The target is a CdiI immunity protein domain-containing protein from Gammaproteobacteria.

Target sequence: MESYKLIKSVLGGIYGAQLGLDDEEAIAAFRKDLQHEPFRKGIETELKKAFGDESLSWEKLMDDCEVSFFETEEEAKSVAKEFLWDVVFPAD

Starting binder sequence: QPVAQLSKEERRELYAIFNELKRRLQAAENSPDAIEAVLREMERIVAEKGPAYAYIFSSAYEKYANLRDELRRRGVQ

Structure prediction before any mutation:
């Protein structure tokens, strides 16, 4: 099973509720980290796998990383897209 | 971890409360008196609900307490 270590580090280390960042602050912090090319490449690789991984529960992952509670998998995946995918792979 | 000791329903409640408090803090960001009102509500909730709330609230509390103090130092009402 894929471990998704870099995704977990971003969720817990930037988007964790206990960090007290609002969404804009957290996204800016993530963008700063993405300036490090090896980290960016690792995150890109993990995100491409994670968003195609039908065995991954975003609700469980977000809860495990102390980001937030989500009522449904669909809701959790939508927020994960906004917090991770859309930041790394902006539209177009 | 204090959050890991909570049931799923308790975590749902914690995050619902915290997410609402964050929205209120962000809305209050230009008023030190409005910030203070939210900070006092956070204090009451921690006293009532215990250490998992203290853990989750702490960084947001400190950030907005500092912002309140900075706004008051600048003479903002």
């Amino acid at each position: 099973m894929e471990s998704y270590k870099l995704i977990k580090s971003v969720l817990g280390g930037i988007y964790g509720a206990q960090l007290g960042l609002d969404d804009e602050e957290a996204i800016a912090a993530f963008r700063k980290d993405l300036q490090h090319e090896p980290f960016r490449k690792g995150i890109e690789t993990e995100l491409k796998k994670a968003f195609g991984d039908e065995s991954l529960s975003w609700e469980k992952l977000m809860d495990d990383c102390e980001v937030s509670f989500f009522e449904t998998e669909e809701e959790a995946k939508s927020v994960a897209k906004e917090f991770l995918w859309d930041v790394v792979f902006p539209a177009d | 971890q204090p959050v890991a000791q909570l049931s799923k329903e308790e975590r749902r409640e914690l995050y619902a409360i915290f997410n609402e408090l964050k929205r209120r803090l962000q809305a209050a960001e230009n008023s030190p008196d409005a910030i203070e009102a939210v900070l006092r509500e956070m204090e009451r909730i921690v006293a009532e609900k215990g250490p998992a709330y203290a853990y989750i609230f702490s960084s947001a509390y400190e950030k907005y307490a500092n912002l309140r103090d900075e706004l008051r130092r600048r003479g903002v009402q």

All structures and mutation effects described here come from computational prediction rather than measurement.

Problem: The starting binder is the first template, the design on which a mutant is built and against which it is judged. What does K22F, in its first helix, do?

Solution: The modelled interface improves. Binder Lys22 makes a hydrogen bond to the backbone of target Leu21, whereas Phe22 lies against the target loop at Gly20, Leu21 and Asp22. A broad ring seems to suit this surface better than a flexible, charged side chain. Although binder Ile56 loses its contact with target Gln18, the mutant becomes the template.

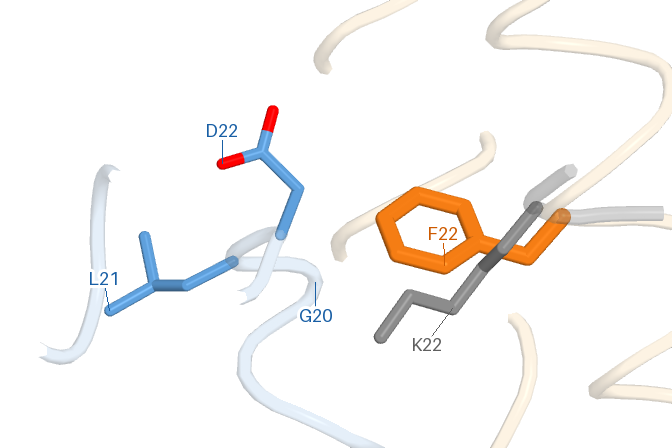
K22F beside target Gly20, Leu21 and Asp22, with the old side chain in gray, the new one in orange and target residues in blue. Dashes in these pictures mark polar contacts in a single prediction; the text counts only contacts that most of the models share.

Problem: What happens when Q1R places a positive side chain in the binder's N-terminal loop?

Solution: The modelled interface is essentially unchanged. Arg1, like Gln1, only grazes target Glu66, so the opposite charges form no salt bridge. Binder Val3 gains a contact with that glutamate, to no evident benefit, and the template keeps Gln1.

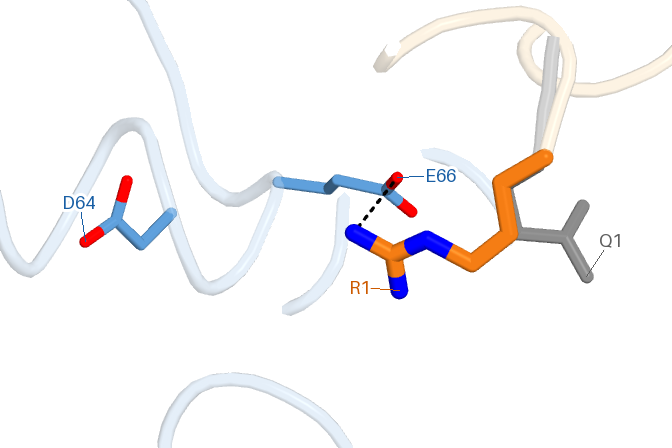
Q1R with target Asp64 and Glu66.

Problem: Y15W exchanges one aromatic residue for a larger one in the binder's first helix. How does the mutant fare?

Solution: The modelled interface deteriorates sharply. Binder Tyr15 nestles among target Ala17, Glu66, Ser68 and Phe69. With tryptophan, the binder cannot be placed reliably, so its new contacts are unknown. The double ring may be too bulky for this site, and Tyr15 stays.

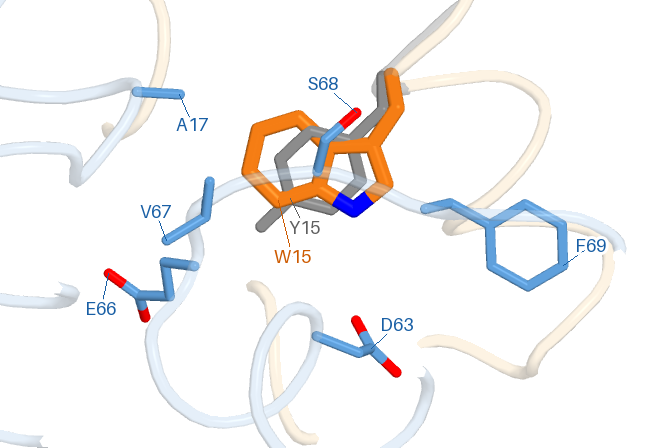
Y15W among target Ala17, Asp63, Glu66, Val67, Ser68 and Phe69.

Problem: One turn along the same helix, F18Y adds a hydroxyl to a ring. Does it matter?

Solution: Hardly, as the modelled interface holds steady. Both rings rest on target Ala17, and Tyr18 adds a hydrogen bond to its backbone. That bond may only repay the cost of taking the polar groups away from water. The template retains Phe18.

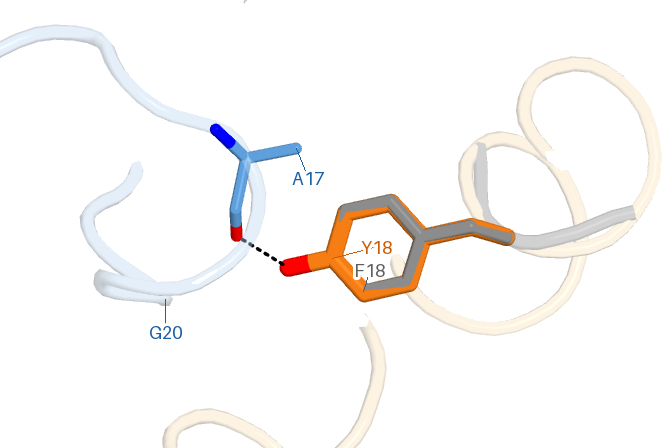
F18Y near target Ala17 and Gly20.

Problem: In the binder's third helix, K63A replaces a long, charged side chain with a methyl group. What follows?

Solution: A large deterioration of the modelled interface follows. Binder Lys63 forms a salt bridge with target Glu25 and a hydrogen bond to the backbone of target Gly20. An alanine side chain can make neither, which probably explains why no dependable arrangement of the complex emerges. The mutation is dropped.

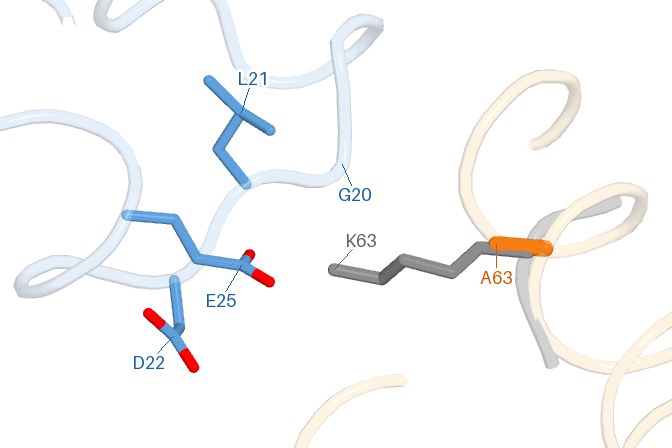
K63A with target Gly20, Leu21, Asp22 and Glu25.

Problem: Q26F sets another aromatic ring one turn beyond binder Phe22. What is the effect?

Solution: The modelled interface deteriorates. Binder Gln26 scarcely reaches target Asp22, while Phe26 presses against it. Covering a carboxylate with a nonpolar ring may displace water without supplying a hydrogen bond in return, so added contact need not help. Gln26 remains.

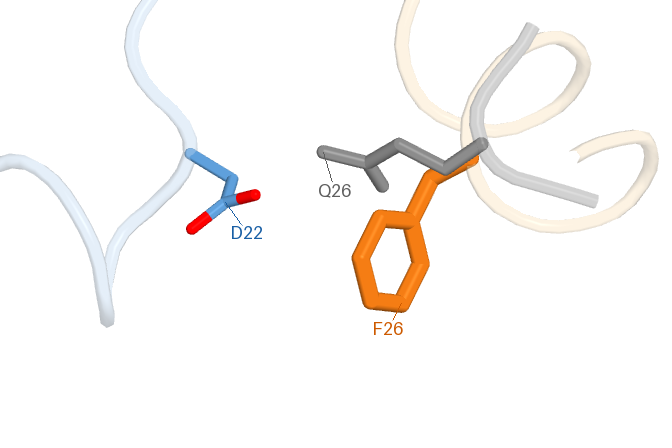
Q26F next to target Asp22.

Problem: How does the design respond to Q1I, which puts a branched, hydrophobic residue at the binder's N-terminus?

Solution: The modelled interface stays about level. The glancing contact of Gln1 with target Glu66 gives way to no consistent target contact for Ile1. Glutamine apparently contributes little that can be lost, and the template is left as it is.

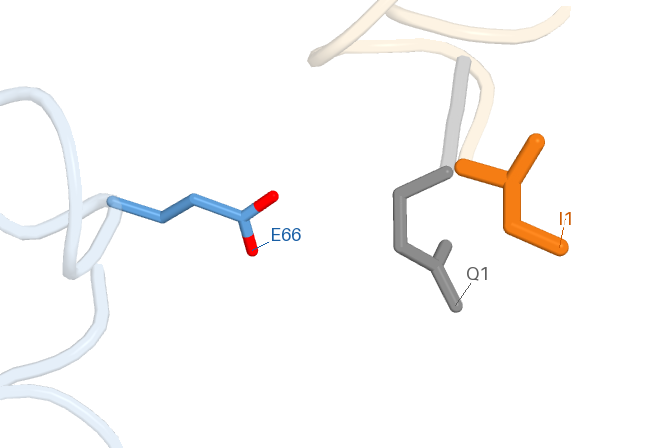
Q1I with target Glu66.

Problem: R11E reverses a charge in the binder's first helix. What does that do?

Solution: It makes the modelled interface deteriorate severely. Binder Arg11 lies against target Asp63 and forms a salt bridge with it, whereas the mutant has no trustworthy position on the target. Glutamate would remove the attraction and could repel the aspartate. Arg11 is kept.

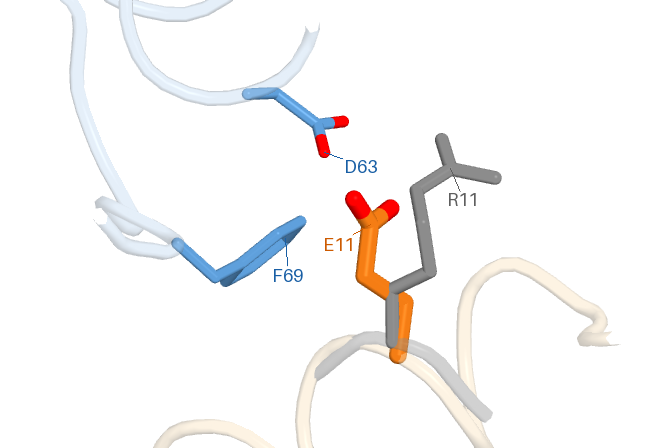
R11E, with the mutant laid onto the template's pose, near target Asp63 and Phe69.

Problem: K63Q puts a polar but neutral side chain in the binder's third helix. How does it compare with the template?

Solution: The modelled interface deteriorates greatly. Binder Lys63 links target Glu25 and the Gly20 backbone, but with Gln63 the prediction settles on no convincing complex. Glutamine can donate hydrogen bonds, yet like alanine it is a poor substitute, suggesting that lysine's charge, perhaps with its reach, is what counts. Lys63 stays.

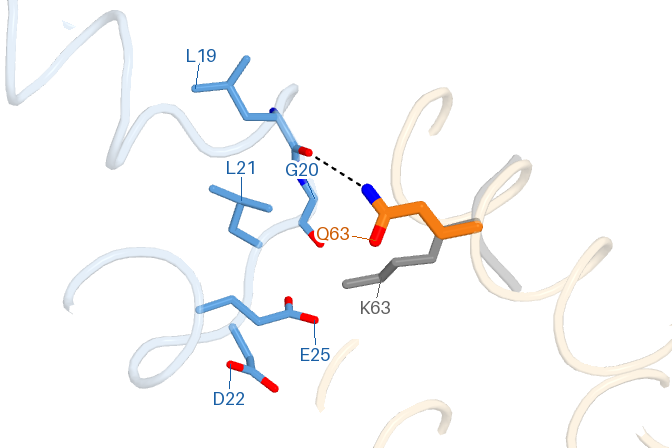
K63Q with target Leu19, Gly20, Leu21, Asp22 and Glu25.

Problem: What comes of Q1S, which gives the binder's first residue a short side chain with a hydroxyl?

Solution: The modelled interface improves. Ser1 forms a hydrogen bond with target Glu66, which Gln1 only brushes, and binder Val3 settles against the same glutamate. Because the Val3 contact also appears with Q1R without benefit, the hydrogen bond is the likelier cause. The template is now K22F+Q1S.

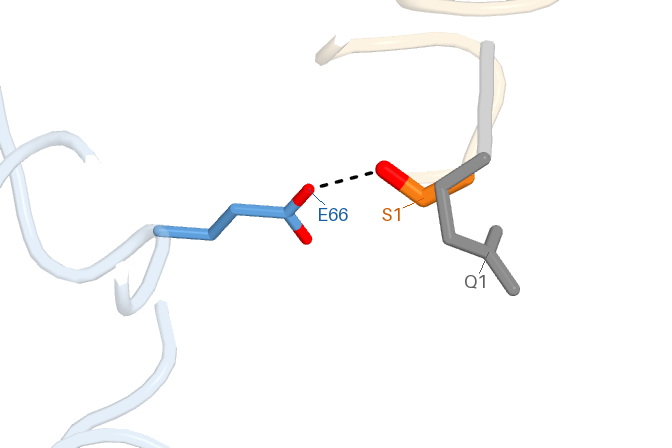
Q1S beside target Glu66.

Problem: R12L trades a positive residue for a hydrophobic one in the binder's first helix. What is the result?

Solution: The result is a deterioration of the modelled interface. Binder Arg12 leans on target Phe69 and forms a salt bridge with target Glu71. Leu12 touches both but cannot pair with the charge. Elsewhere, binder Lys8 loses a salt bridge to target Glu59, and binder Asn19 its hydrogen bond to target Ser68, so the cost may be shared. The template keeps Arg12.

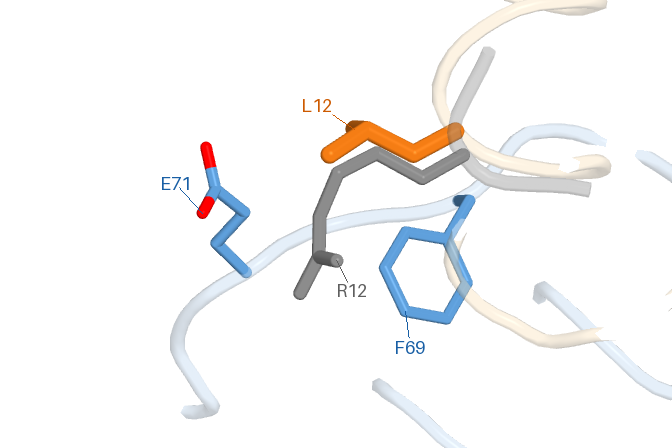
R12L with target Phe69 and Glu71.

Problem: What if Y15D replaces the binder's tyrosine with a small acidic residue?

Solution: The modelled interface deteriorates by a wide margin. Asp15 still touches target Ser68 and Phe69, and even forms hydrogen bonds to the serine and the phenylalanine's backbone. However, tyrosine's contacts with target Ala17 and Glu66 vanish, as does the bond from binder Asn19 to target Ser68. Together with Y15W, this suggests a site fitted to tyrosine's size and shape, and a negative charge may also be unwelcome near the target's acidic residues. Tyr15 is retained.

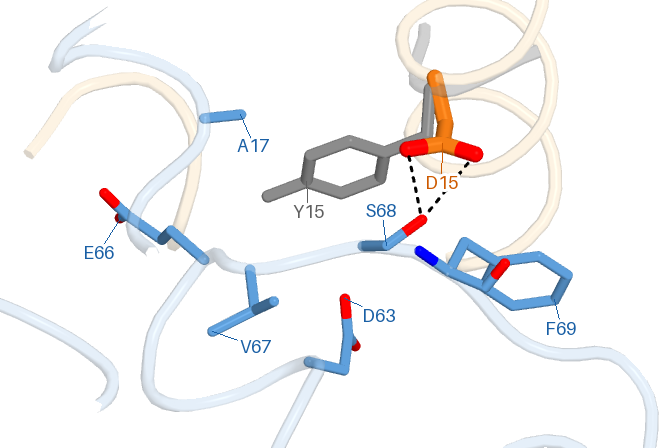
Y15D among target Ala17, Asp63, Glu66, Val67, Ser68 and Phe69.

Problem: R12E makes binder position 12 acidic. How does this mutant fare?

Solution: Its modelled interface deteriorates. Glu12 preserves the contact with target Phe69, but arginine's salt bridge to target Glu71 is replaced by two negative charges close together. Both leucine and glutamate reach the ring and still fall short, which points to the value of the positive charge. The mutation is not carried forward.

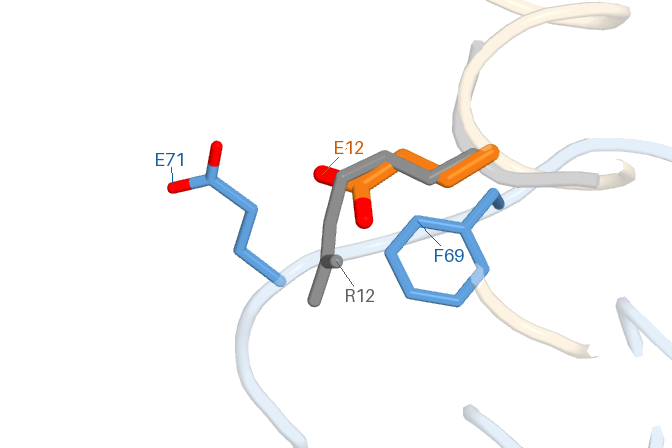
R12E with target Phe69 and Glu71.

Problem: S59G removes a side chain from the binder's third helix. Which way does the prediction move, if at all?

Solution: The modelled interface improves. Binder Ser59 touches target Leu19 and forms a hydrogen bond to the backbone of target Gln18. Gly59 gives up the leucine contact and bonds to Gln18 backbone to backbone. Glycine usually costs a helix some stability, but here it may let the two main chains fit more closely. The template becomes K22F+Q1S+S59G.

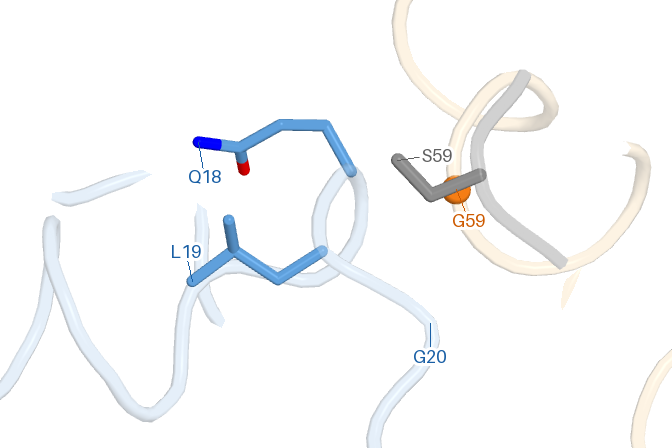
S59G beside target Gln18, Leu19 and Gly20.

Problem: What does V3Y, a larger and more polar residue in the binder's N-terminal loop, bring?

Solution: The modelled interface deteriorates. Tyr3 keeps valine's contact with target Glu66 and adds a hydrogen bond to target Asp63. Binder Tyr15 exchanges its packing against target Glu66 for a bond to that residue's backbone and a contact with target Val67, while binder Tyr55 gains packing against the glutamate. These contacts do not clearly explain the decline. Val3 remains.

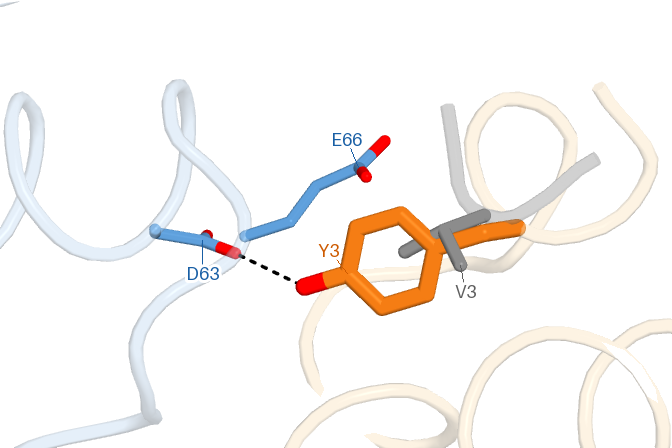
V3Y with target Asp63 and Glu66.

Problem: I56L moves the branch point of a hydrophobic side chain in the binder's third helix. What changes?

Solution: The modelled interface is about as good as before. Leu56 rests on target Ala17 just as Ile56 does. Binder Tyr15 gains a hydrogen bond to the backbone of target Glu66, while binder Asn19 loses its bond to target Ser68, possibly an even trade. The template keeps Ile56.

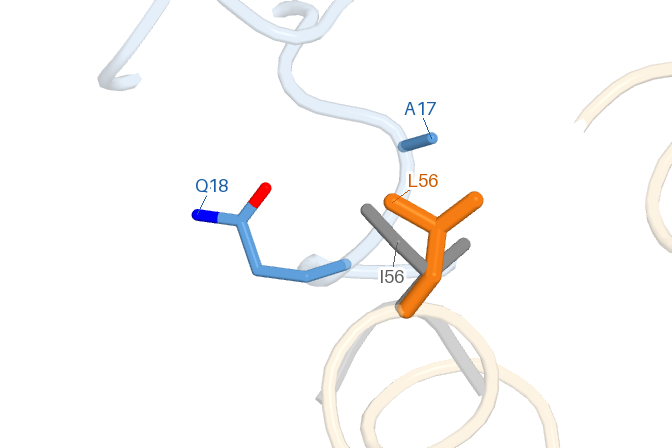
I56L near target Ala17 and Gln18.

The best design of the series is Q1S+K22F+S59G, whose modelled interface is confidently predicted and greatly improved over that of the starting binder.

Final binder sequence: SPVAQLSKEERRELYAIFNELFRRLQAAENSPDAIEAVLREMERIVAEKGPAYAYIFSGAYEKYANLRDELRRRGVQ

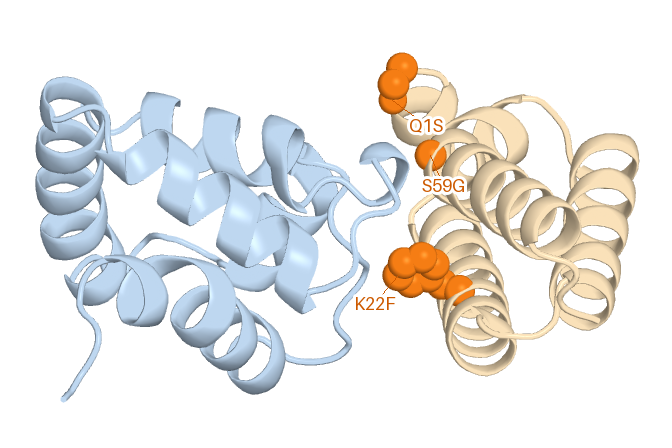
The whole final complex, with the target in pale blue, the binder in pale orange and the side chains that differ from the start as orange spheres.

The predictions favor a binder that meets this target's acidic residues with positive charges: Arg11 for target Asp63, Arg12 for target Glu71, and Lys63 for target Glu25 and the Gly20 backbone. They also favor tyrosine at binder position 15, lying across target Glu66, Ser68 and Phe69. Along the target stretch from Ala17 to Asp22, the preferred binder residues are phenylalanine at 22 and glycine at 59, with either phenylalanine or tyrosine at 18 and either isoleucine or leucine at 56. At the binder's N-terminus, the compact Ser1 and Val3 suit target Glu66.

The predictions weigh most heavily against reversing the charge at binder position 11, neutralizing position 63, or replacing Tyr15 with a bulkier ring or a small acid. They also disfavor losing the positive charge at 12 and placing aromatic rings at 3 or 26, even though those rings add contacts.